User: The target is acylphosphatase-2 from the melanogaster group.

Target sequence: MGIPDIRLLVTLDFEVYGHVQGLNLTKDTRDRCTKAGITGWVKNSKQGTIVGKMQGPKEEVDKLIAWLSSEGSPGCQIDRCDVRNVGNLSRLDYKDFAIRF

Starting antibody Fv, each chain numbered sequentially: VH: DVQLQESGPSLVKPSQTLSLTCSVTGDPNTYQSSSWIRKFPGNRLEYMGYVLPTGLAYYNPSLKSRISITRDTSKNQYYLDLNSVTTEDTATYYCANFRLSYWGQGTLVTVSA VL: DIVLTQSPATLSVTPGNSVSLSCRASQSISKKLHWYQQKSHESPRLLIKYASTLVSGIPSRFRGRGRGTRFRLSINSVETEDFGMYFCQQSKNNIFTFGGGTKLEIK

Computed backbone of the complex, before any changes:
């Protein structure tokens, strides 16, 4: 047994710009977040973006943001991923990761 | 609109560290991935690396042991450090957004004894 | 490493004529190919994203096409402000690479 395993939990809001709707990006984001232990939500916006909030271990959130910044779901053409309201958490505010409408 | 501006020394001696700053104007609470690119004499462009909004950086393998890209969210600034420079590192250095649709003006850095 | 080979290295044209520039990738990059213009003493300017999507504010005389390993940038009726360097850039990998450039100059 080494140093106490206090995983750093982070929270952030994200918005993905580009040709990103109608390509299963919300579903793939939910699936990836669920497997990674990330909680929060994602939805299609009226502006044609994908918006959401994710909370979870920093290393897993980093991987999700990297994917949303570059590749995304097949067929996506991502112009940018904006991140806002980054912070540390002592506990998650959500029970799962959900698609909102 | 987002605006980017590079700053730093224009002359660096061989074996020293080249250090540049990219200042970003715009909403200080919104973070994006940012990139560094350089253009050598002779018009060759080289992508150097990028940093995610979360602070994790990725580098061109050709520069991996010499390069560091970091950010300071409180100042909305991004930094490039390139260690152990030689005259072959003489180039115009640019910062840009990740998708390279917005570029700074560029700054010429000459490496000379 | 994905190598982009641009040809020709230099292209001389009389204003009013049309030109086509080539970019070849060493492996398939789908449509993840982007075109930039760089004039003397200016920063690169994105013209075309994802092989064929014209960027807002870029004149419609610029057109891109291609997929896989072969891409072309066309300029219909070249204007005097079009002279300068043109670069292709791939985004299949997040450590991007650029072609060697084509210099468009007045004939």
């Amino acid at each position: 047994m080494g140093i106490p395993d206090i995983r750093l939990l982070v929270t952030l809001d994200f918005e993905v710009y580009g040709h990103v709707q109608g390509l299963n990006l919300t579903k793939d984001t939910r699936d990836r977040c669920t497997k990674a232990g990330i909680t929060g939500w994602v939805k299609n916006s009226k502006q044609g973006t994908i918006v959401g909030k994710m909370q979870g271990p920093k290393e897993e959130v980093d991987k999700l943001i990297a994917w949303l910044s570059s590749e995304g779901s097949p067929g996506c053409q991502i112009d940018r991923c904006d991140v806002r309201n980054v912070g540390n958490l002592s506990r998650l505010d959500y029970k799962d990761f959900a698609i909102r409408f | 609109d987002v605006q980017l501006q590079e700053s730093g020394p224009s002359l660096v001696k061989p074996s020293q560290t080249l250090s540049l700053t990219c200042s970003v104007t715009g909403d200080p609470n919104t973070y994006q991935s940012s990139s560094w690119i350089r253009k050598f004499p002779g018009n060759r462009l080289e992508y150097m690396g990028y940093v995610l909004p979360t602070g994790l950086a990725y580098y061109n393998p050709s520069l991996k042991s010499r390069i560091s890209i970091t950010r300071d969210t409180s100042k909305n600034q991004y930094y490039l450090d390139l260690n152990s420079v030689t005259t072959e590192d003489t180039a115009t250095y640019y910062c840009a957004n990740f998708r390279l649709s917005y570029w700074g003006q560029g700054t010429l850095v000459t490496v000379s004894a | 490493d994905i190598v982009l080979t641009q040809s020709p290295a230099t292209l001389s044209v009389t204003p009013g004529n049309s030109v086509s520039l080539s970019c070849r990738a060493s492996q398939s990059i789908s449509k993840k190919l982007h075109w930039y213009q760089q004039k003397s003493h200016e920063s690169p300017r994105l013209l075309i994203k994802y092989a064929s999507t014209l960027v807002s504010g870029i004149p419609s005389r610029f057109r891109g096409r291609g997929r896989g390993t072969r891409f072309r940038l066309s300029i219909n009726s070249v204007e005097t402000e079009d002279f300068g360097m043109y670069f292709c850039q791939q985004s299949k990998n997040n450590i991007f690479t650029f072609g060697g450039g084509t210099k468009l100059e007045i004939k």

The structures and binding outcomes here are all predictions, with no measurements behind them.

What does heavy Arg99 to Phe do in the first round?

Reply: Arg99, in CDR-H3, hydrogen-bonds to the backbone of target Ser70 and Ile78 and rests against Asp79. The substitution is predicted to be strongly deleterious. Phe lies against target Ser69 and Ile78 through Arg80 but cannot donate those bonds, and heavy Asp27 loses its salt bridge to target Arg84. This polar spot probably prefers a positive side chain.

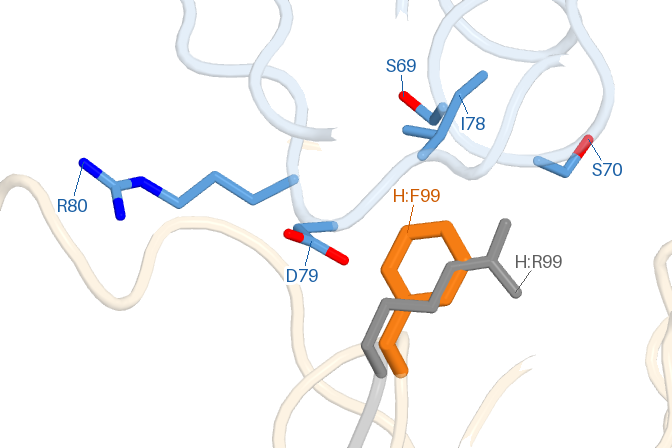
Heavy Arg99 to Phe near target Ser70, Ile78 and Asp79, with the old side chain gray, the new orange and the target blue. Here and below, any dashes link polar atoms that lie close in one sampled model; the text counts only contacts that most of the models share.

User: And heavy Gln32 to Arg?

Reply: Gln32, in CDR-H1, hydrogen-bonds to Asp82 on a target strand. Arg is predicted to boost binding and enters the template. It forms a salt bridge with Asp82 and packs against target Arg80, apparently gaining more than the nearby like charge costs.

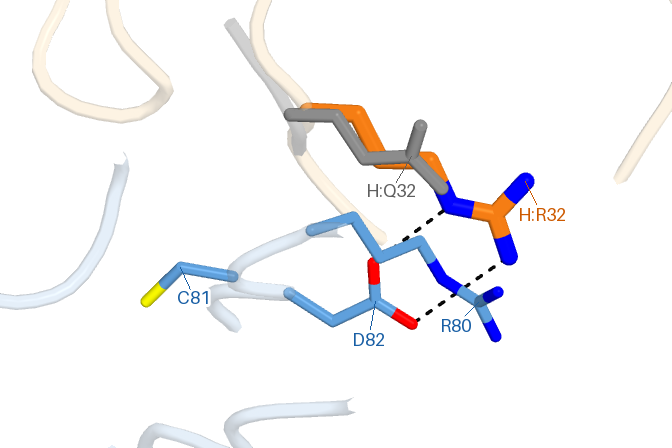
Heavy Gln32 to Arg beside target Arg80 and Asp82.

User: What about heavy Tyr31 to Arg, Thr54 to Leu and Arg99 to Lys together?

Reply: Tyr31 pairs backbones with target Val83 and touches Val86. Thr54, in CDR-H2, meets target Asp62 and Ile65, while Arg99 bonds to Ser70 and Ile78. The result is a predicted gain, and all three join the template. Arg31 keeps the backbone pairing and Lys99 the Ser70 bond. Leu54 reaches target Leu12, Lys58, Val61 and Val86, and the backbone of heavy 54 through 56 bonds to Asp62. Covering that largely hydrophobic patch may help, though this round cannot divide the credit.

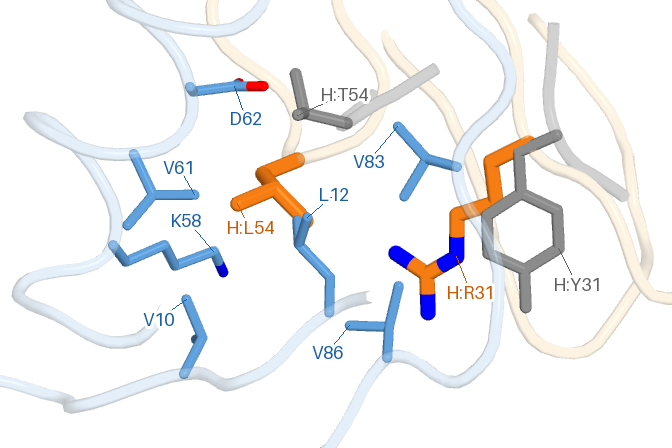
Heavy Thr54 to Leu and Tyr31 to Arg near target Leu12, Val61, Asp62, Val83 and Val86.

User: Next come heavy Ser33 to Ala, Pro53 to Leu and Gly55 to Pro.

Reply: Ser33 grazes target Ser69, Pro53 sits on Ile65 and Val83, and Gly55's backbone bonds to Asp62. This variant is far less likely to bind, by the model, which cannot place it reliably. Proline lacks a backbone NH and restricts bending, so Pro55 may disrupt the loop, but any of the three could be responsible.

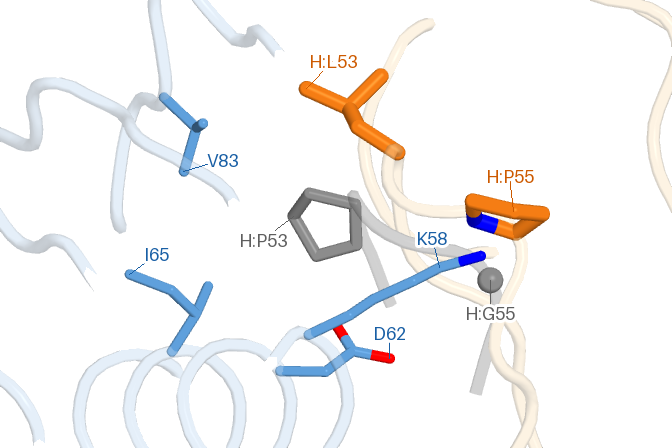
Heavy Pro53 to Leu and Gly55 to Pro near target Asp62, Ile65 and Val83.

User: How do heavy Thr30 to Ile and Ser33 to Pro fare?

Reply: Thr30 lies against target Asp82 and Arg84, hydrogen-bonding to the latter, and Ser33 only brushes Ser69. The pair is predicted to be beneficial and becomes part of the template. Ile30 keeps the packing without the bond, while Pro33 lightly touches target Ile65, Ser69 and Cys81. These contacts explain little, though proline might stiffen the loop.

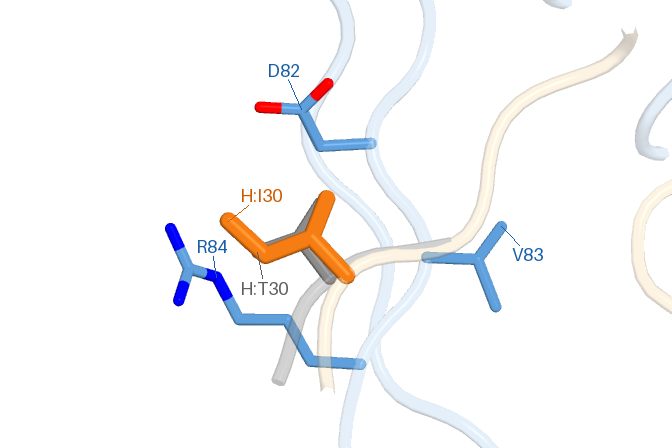
Heavy Thr30 to Ile beside target Asp82 and Arg84.

User: What follows from heavy Ile30 to Phe, Leu54 to Trp and Phe98 to Leu?

Reply: Ile30 rests on target Asp82 and Arg84, Leu54 covers the Leu12 patch, and Phe98, in CDR-H3, lies over Ser69 and Ser70. A large loss is predicted. Phe30 has no stable contact, Trp54 reaches Val10 but leaves Leu12 and Val61, and Leu98 keeps only Ser69. Poorer shape matching at any of these sites could be the cause.

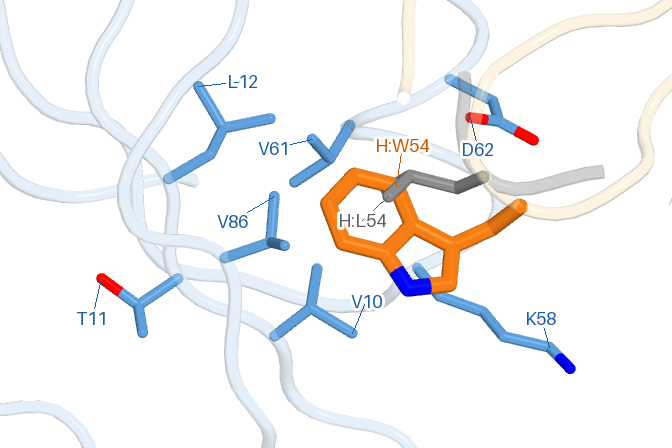
Heavy Leu54 to Trp near target Val10, Leu12, Asp62 and Val86.

User: And heavy Arg32 to His with Leu54 to Gln?

Reply: Arg32 makes the salt bridge to target Asp82, and Leu54 sits among Leu12, Val61 and Val86. The pair is predicted to diminish binding sharply. No dependable binding arrangement emerges. Histidine is shorter and mostly uncharged, and glutamine brings a polar group to a greasy patch, so both may contribute.

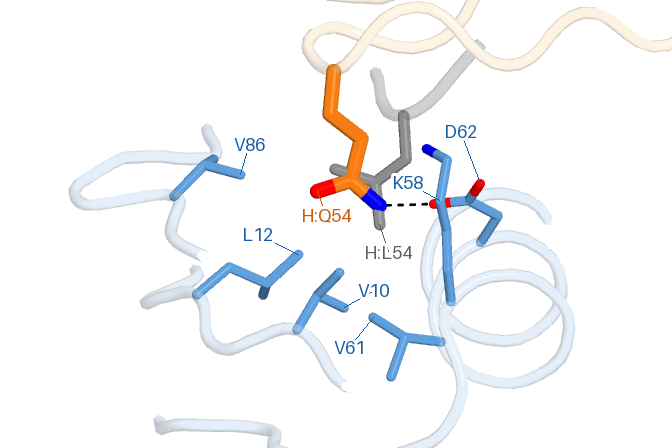
Heavy Leu54 to Gln near target Leu12, Val61 and Val86.

User: What about heavy Asn29 to Ile, Arg32 to Gln and Lys99 to Arg?

Reply: Asn29 skims target Val83 through Asn85, Arg32 pairs with Asp82, and Lys99 bonds to Ser70. The combination is predicted to be neutral, and the template stays. Ile29 makes no lasting contact, Gln32 touches only Arg80, and Arg99 sits loosely. The salt bridges to Asp82 and Arg84 vanish, while heavy Ile30 finds target Val86 and heavy Arg31 finds Asp82. Those new contacts may compensate.

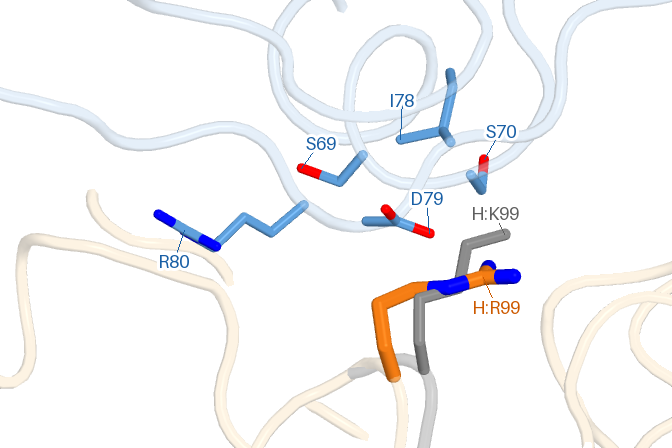
Heavy Lys99 to Arg near target Ser70, Ile78 and Asp79.

User: Then heavy Pro53 to Leu with Phe98 to Ser?

Reply: Pro53 contacts target Ile65 and Val83, and Phe98 covers Ser69 and Ser70. By the model, binding becomes much less likely. Leu53 keeps Val83 and gains a backbone bond to Asp62 but leaves Ile65. Ser98 loses hold of the target, and heavy Asp27 and Ile30 release Arg84. Both proline's shape and the aromatic ring may matter.

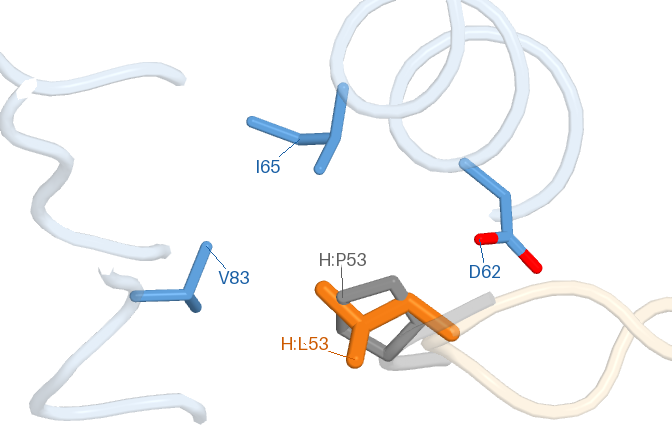
Heavy Pro53 to Leu near target Asp62, Ile65 and Val83.

User: What does heavy Leu54 to Thr do alone?

Reply: Leu54 touches target Leu12, Lys58, Val61, Asp62 and Val86. Restoring Thr brings a large predicted loss. It makes only a hydrogen bond to Asp62, and neighboring contacts with Ile65 and Arg84 disappear. This isolates leucine's value in the template, probably from filling the hydrophobic patch and steadying the wider interface.

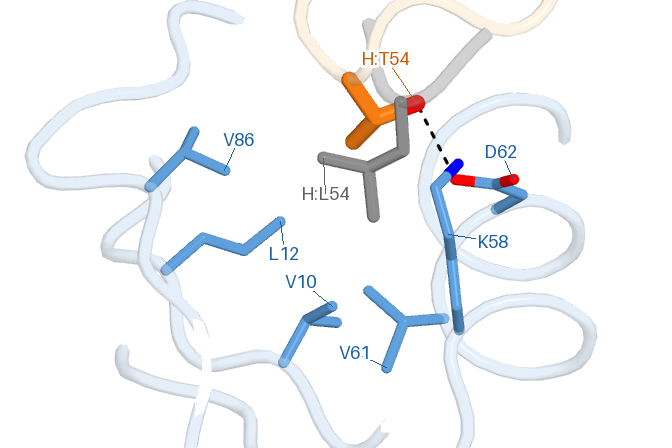
Heavy Leu54 to Thr near target Leu12, Val61, Asp62 and Val86.

User: And light Thr53 to Pro?

Reply: Thr53, in CDR-L2, just brushes target Gln77. The substitution is predicted to be neutral and is not kept. Pro makes no persistent contact, suggesting that this position contributes little.

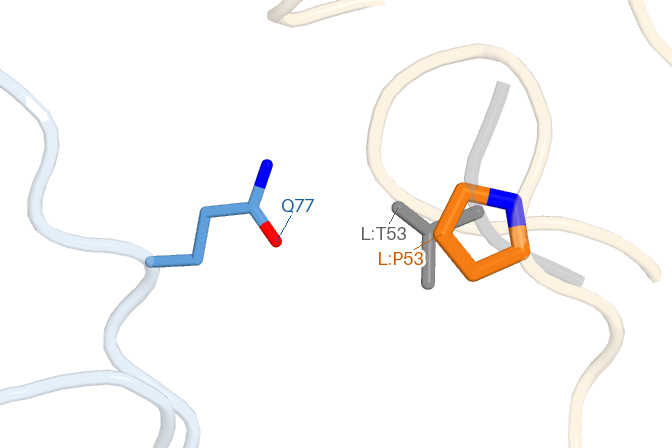
Light Thr53 to Pro beside target Gln77.

User: How about heavy Ile30 to Leu with light Tyr50 to Leu?

Reply: Ile30 packs against target Asp82 and Arg84. Tyr50, in CDR-L2, lies on Gln77 and hydrogen-bonds to the Ile78 backbone. Together the substitutions are predicted to be highly deleterious. Leu30 loses its contacts, and Leu50 keeps Gln77 but has no hydroxyl for the bond. Either the altered branching at heavy 30 or the missing bond could account for it.

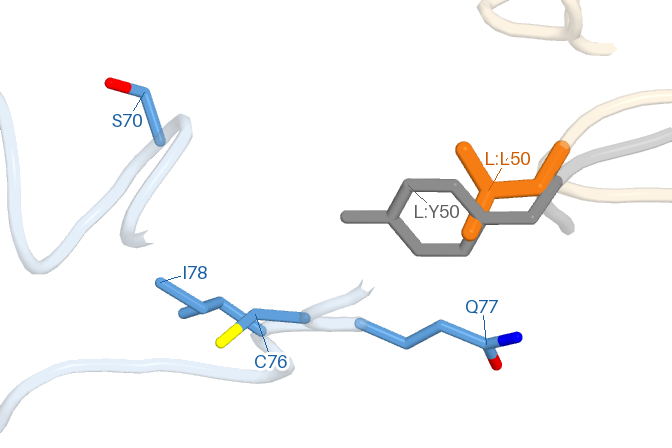
Light Tyr50 to Leu near target Gln77 and Ile78.

User: What happens with heavy Arg31 to Leu and Arg32 to Lys?

Reply: Arg31 pairs backbones with target Val83 and touches Val86, while Arg32 meets Asp82 and Arg80. These substitutions are predicted to diminish binding. The backbone pairing and salt bridge survive, but Leu31 trades Val86 for Val83, and Lys32 stays near Arg80's charge without packing against it. Arginine's longer reach may help at either position.

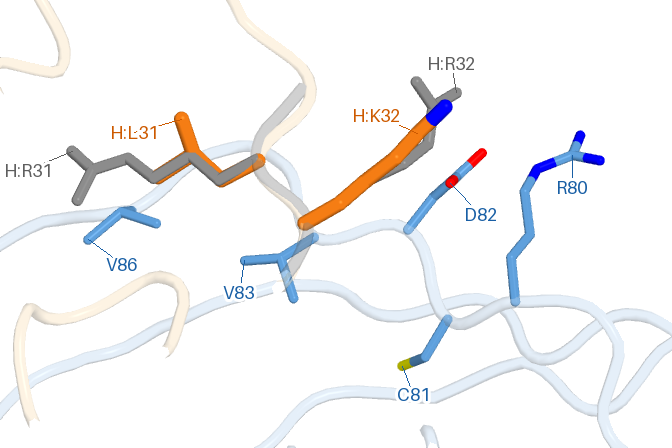
Heavy Arg31 to Leu and Arg32 to Lys near target Arg80, Asp82, Val83 and Val86.

User: And heavy Ile30 to Leu, Leu52 to Phe and Pro53 to Lys?

Reply: Ile30 contacts target Asp82 and Arg84, Leu52 contacts Asp62 and Ala66, and Pro53 contacts Ile65 and Val83. The predicted loss is large. The antibody shifts, breaking heavy Arg31's backbone pairing with Val83. Leu30 only grazes Arg80, Phe52 lies on Ile65 and Ala66, and Lys53 keeps just Val83. Extra bulk against the target helix may force the move.

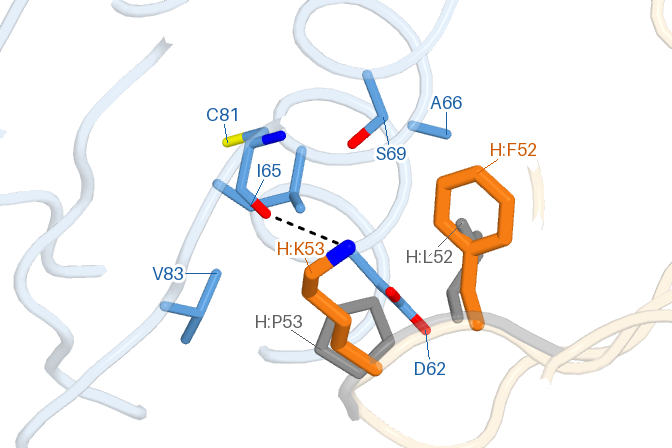
Heavy Pro53 to Lys and Leu52 to Phe near target Ile65, Ala66 and Val83.

User: What about heavy Phe98 to Lys with light Tyr50 to Ser?

Reply: Phe98 covers target Ser69 and Ser70, and Tyr50 holds Gln77 and Ile78. This variant is much less likely to bind, by the model. Neither new residue keeps a stable contact, the antibody moves, and heavy Asp27 and Ile30 leave Arg84. Removing both rings probably unseats this side of the interface.

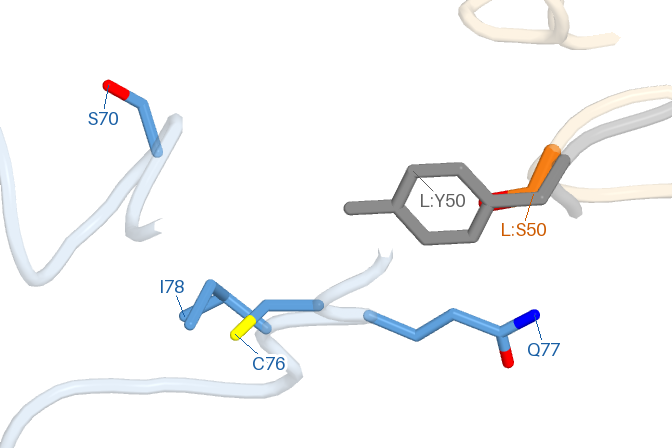
Light Tyr50 to Ser near target Gln77 and Ile78.

User: Which design comes out best, and what does this target want?

Reply: The best is the template from round five, with heavy Ile30, Arg31, Arg32, Pro33, Leu54 and Lys99. It has a large predicted gain over the start and a confidently modelled interface.

Final sequence: VH: DVQLQESGPSLVKPSQTLSLTCSVTGDPNIRRPSSWIRKFPGNRLEYMGYVLPLGLAYYNPSLKSRISITRDTSKNQYYLDLNSVTTEDTATYYCANFKLSYWGQGTLVTVSA VL: DIVLTQSPATLSVTPGNSVSLSCRASQSISKKLHWYQQKSHESPRLLIKYASTLVSGIPSRFRGRGRGTRFRLSINSVETEDFGMYFCQQSKNNIFTFGGGTKLEIK

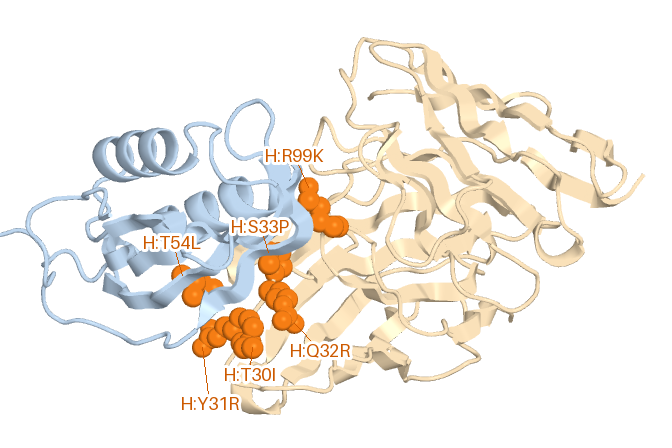
The final complex, with the target pale blue, the binder pale orange and the changed side chains as orange spheres.

The predictions most clearly favor Leu at heavy 54, covering target Leu12, Val61 and Val86, with its loop backbone bonded to Asp62. They favor Arg at heavy 32 facing Asp82, and Lys or Arg rather than Phe at heavy 99 near Ser70. The best design also pairs heavy 31's backbone with target Val83 and makes salt bridges from heavy Asp27 to Arg84, light Lys32 to Glu71 and light Lys49 to Asp79.

With evidence only from combined substitutions, the predictions favor keeping heavy Ile30, Pro53 and Gly55 and the aromatic rings of heavy Phe98 and light Tyr50. They argue against polar or oversized side chains at heavy 54, added bulk at heavy 52 and 53, and Leu or Phe at heavy 30.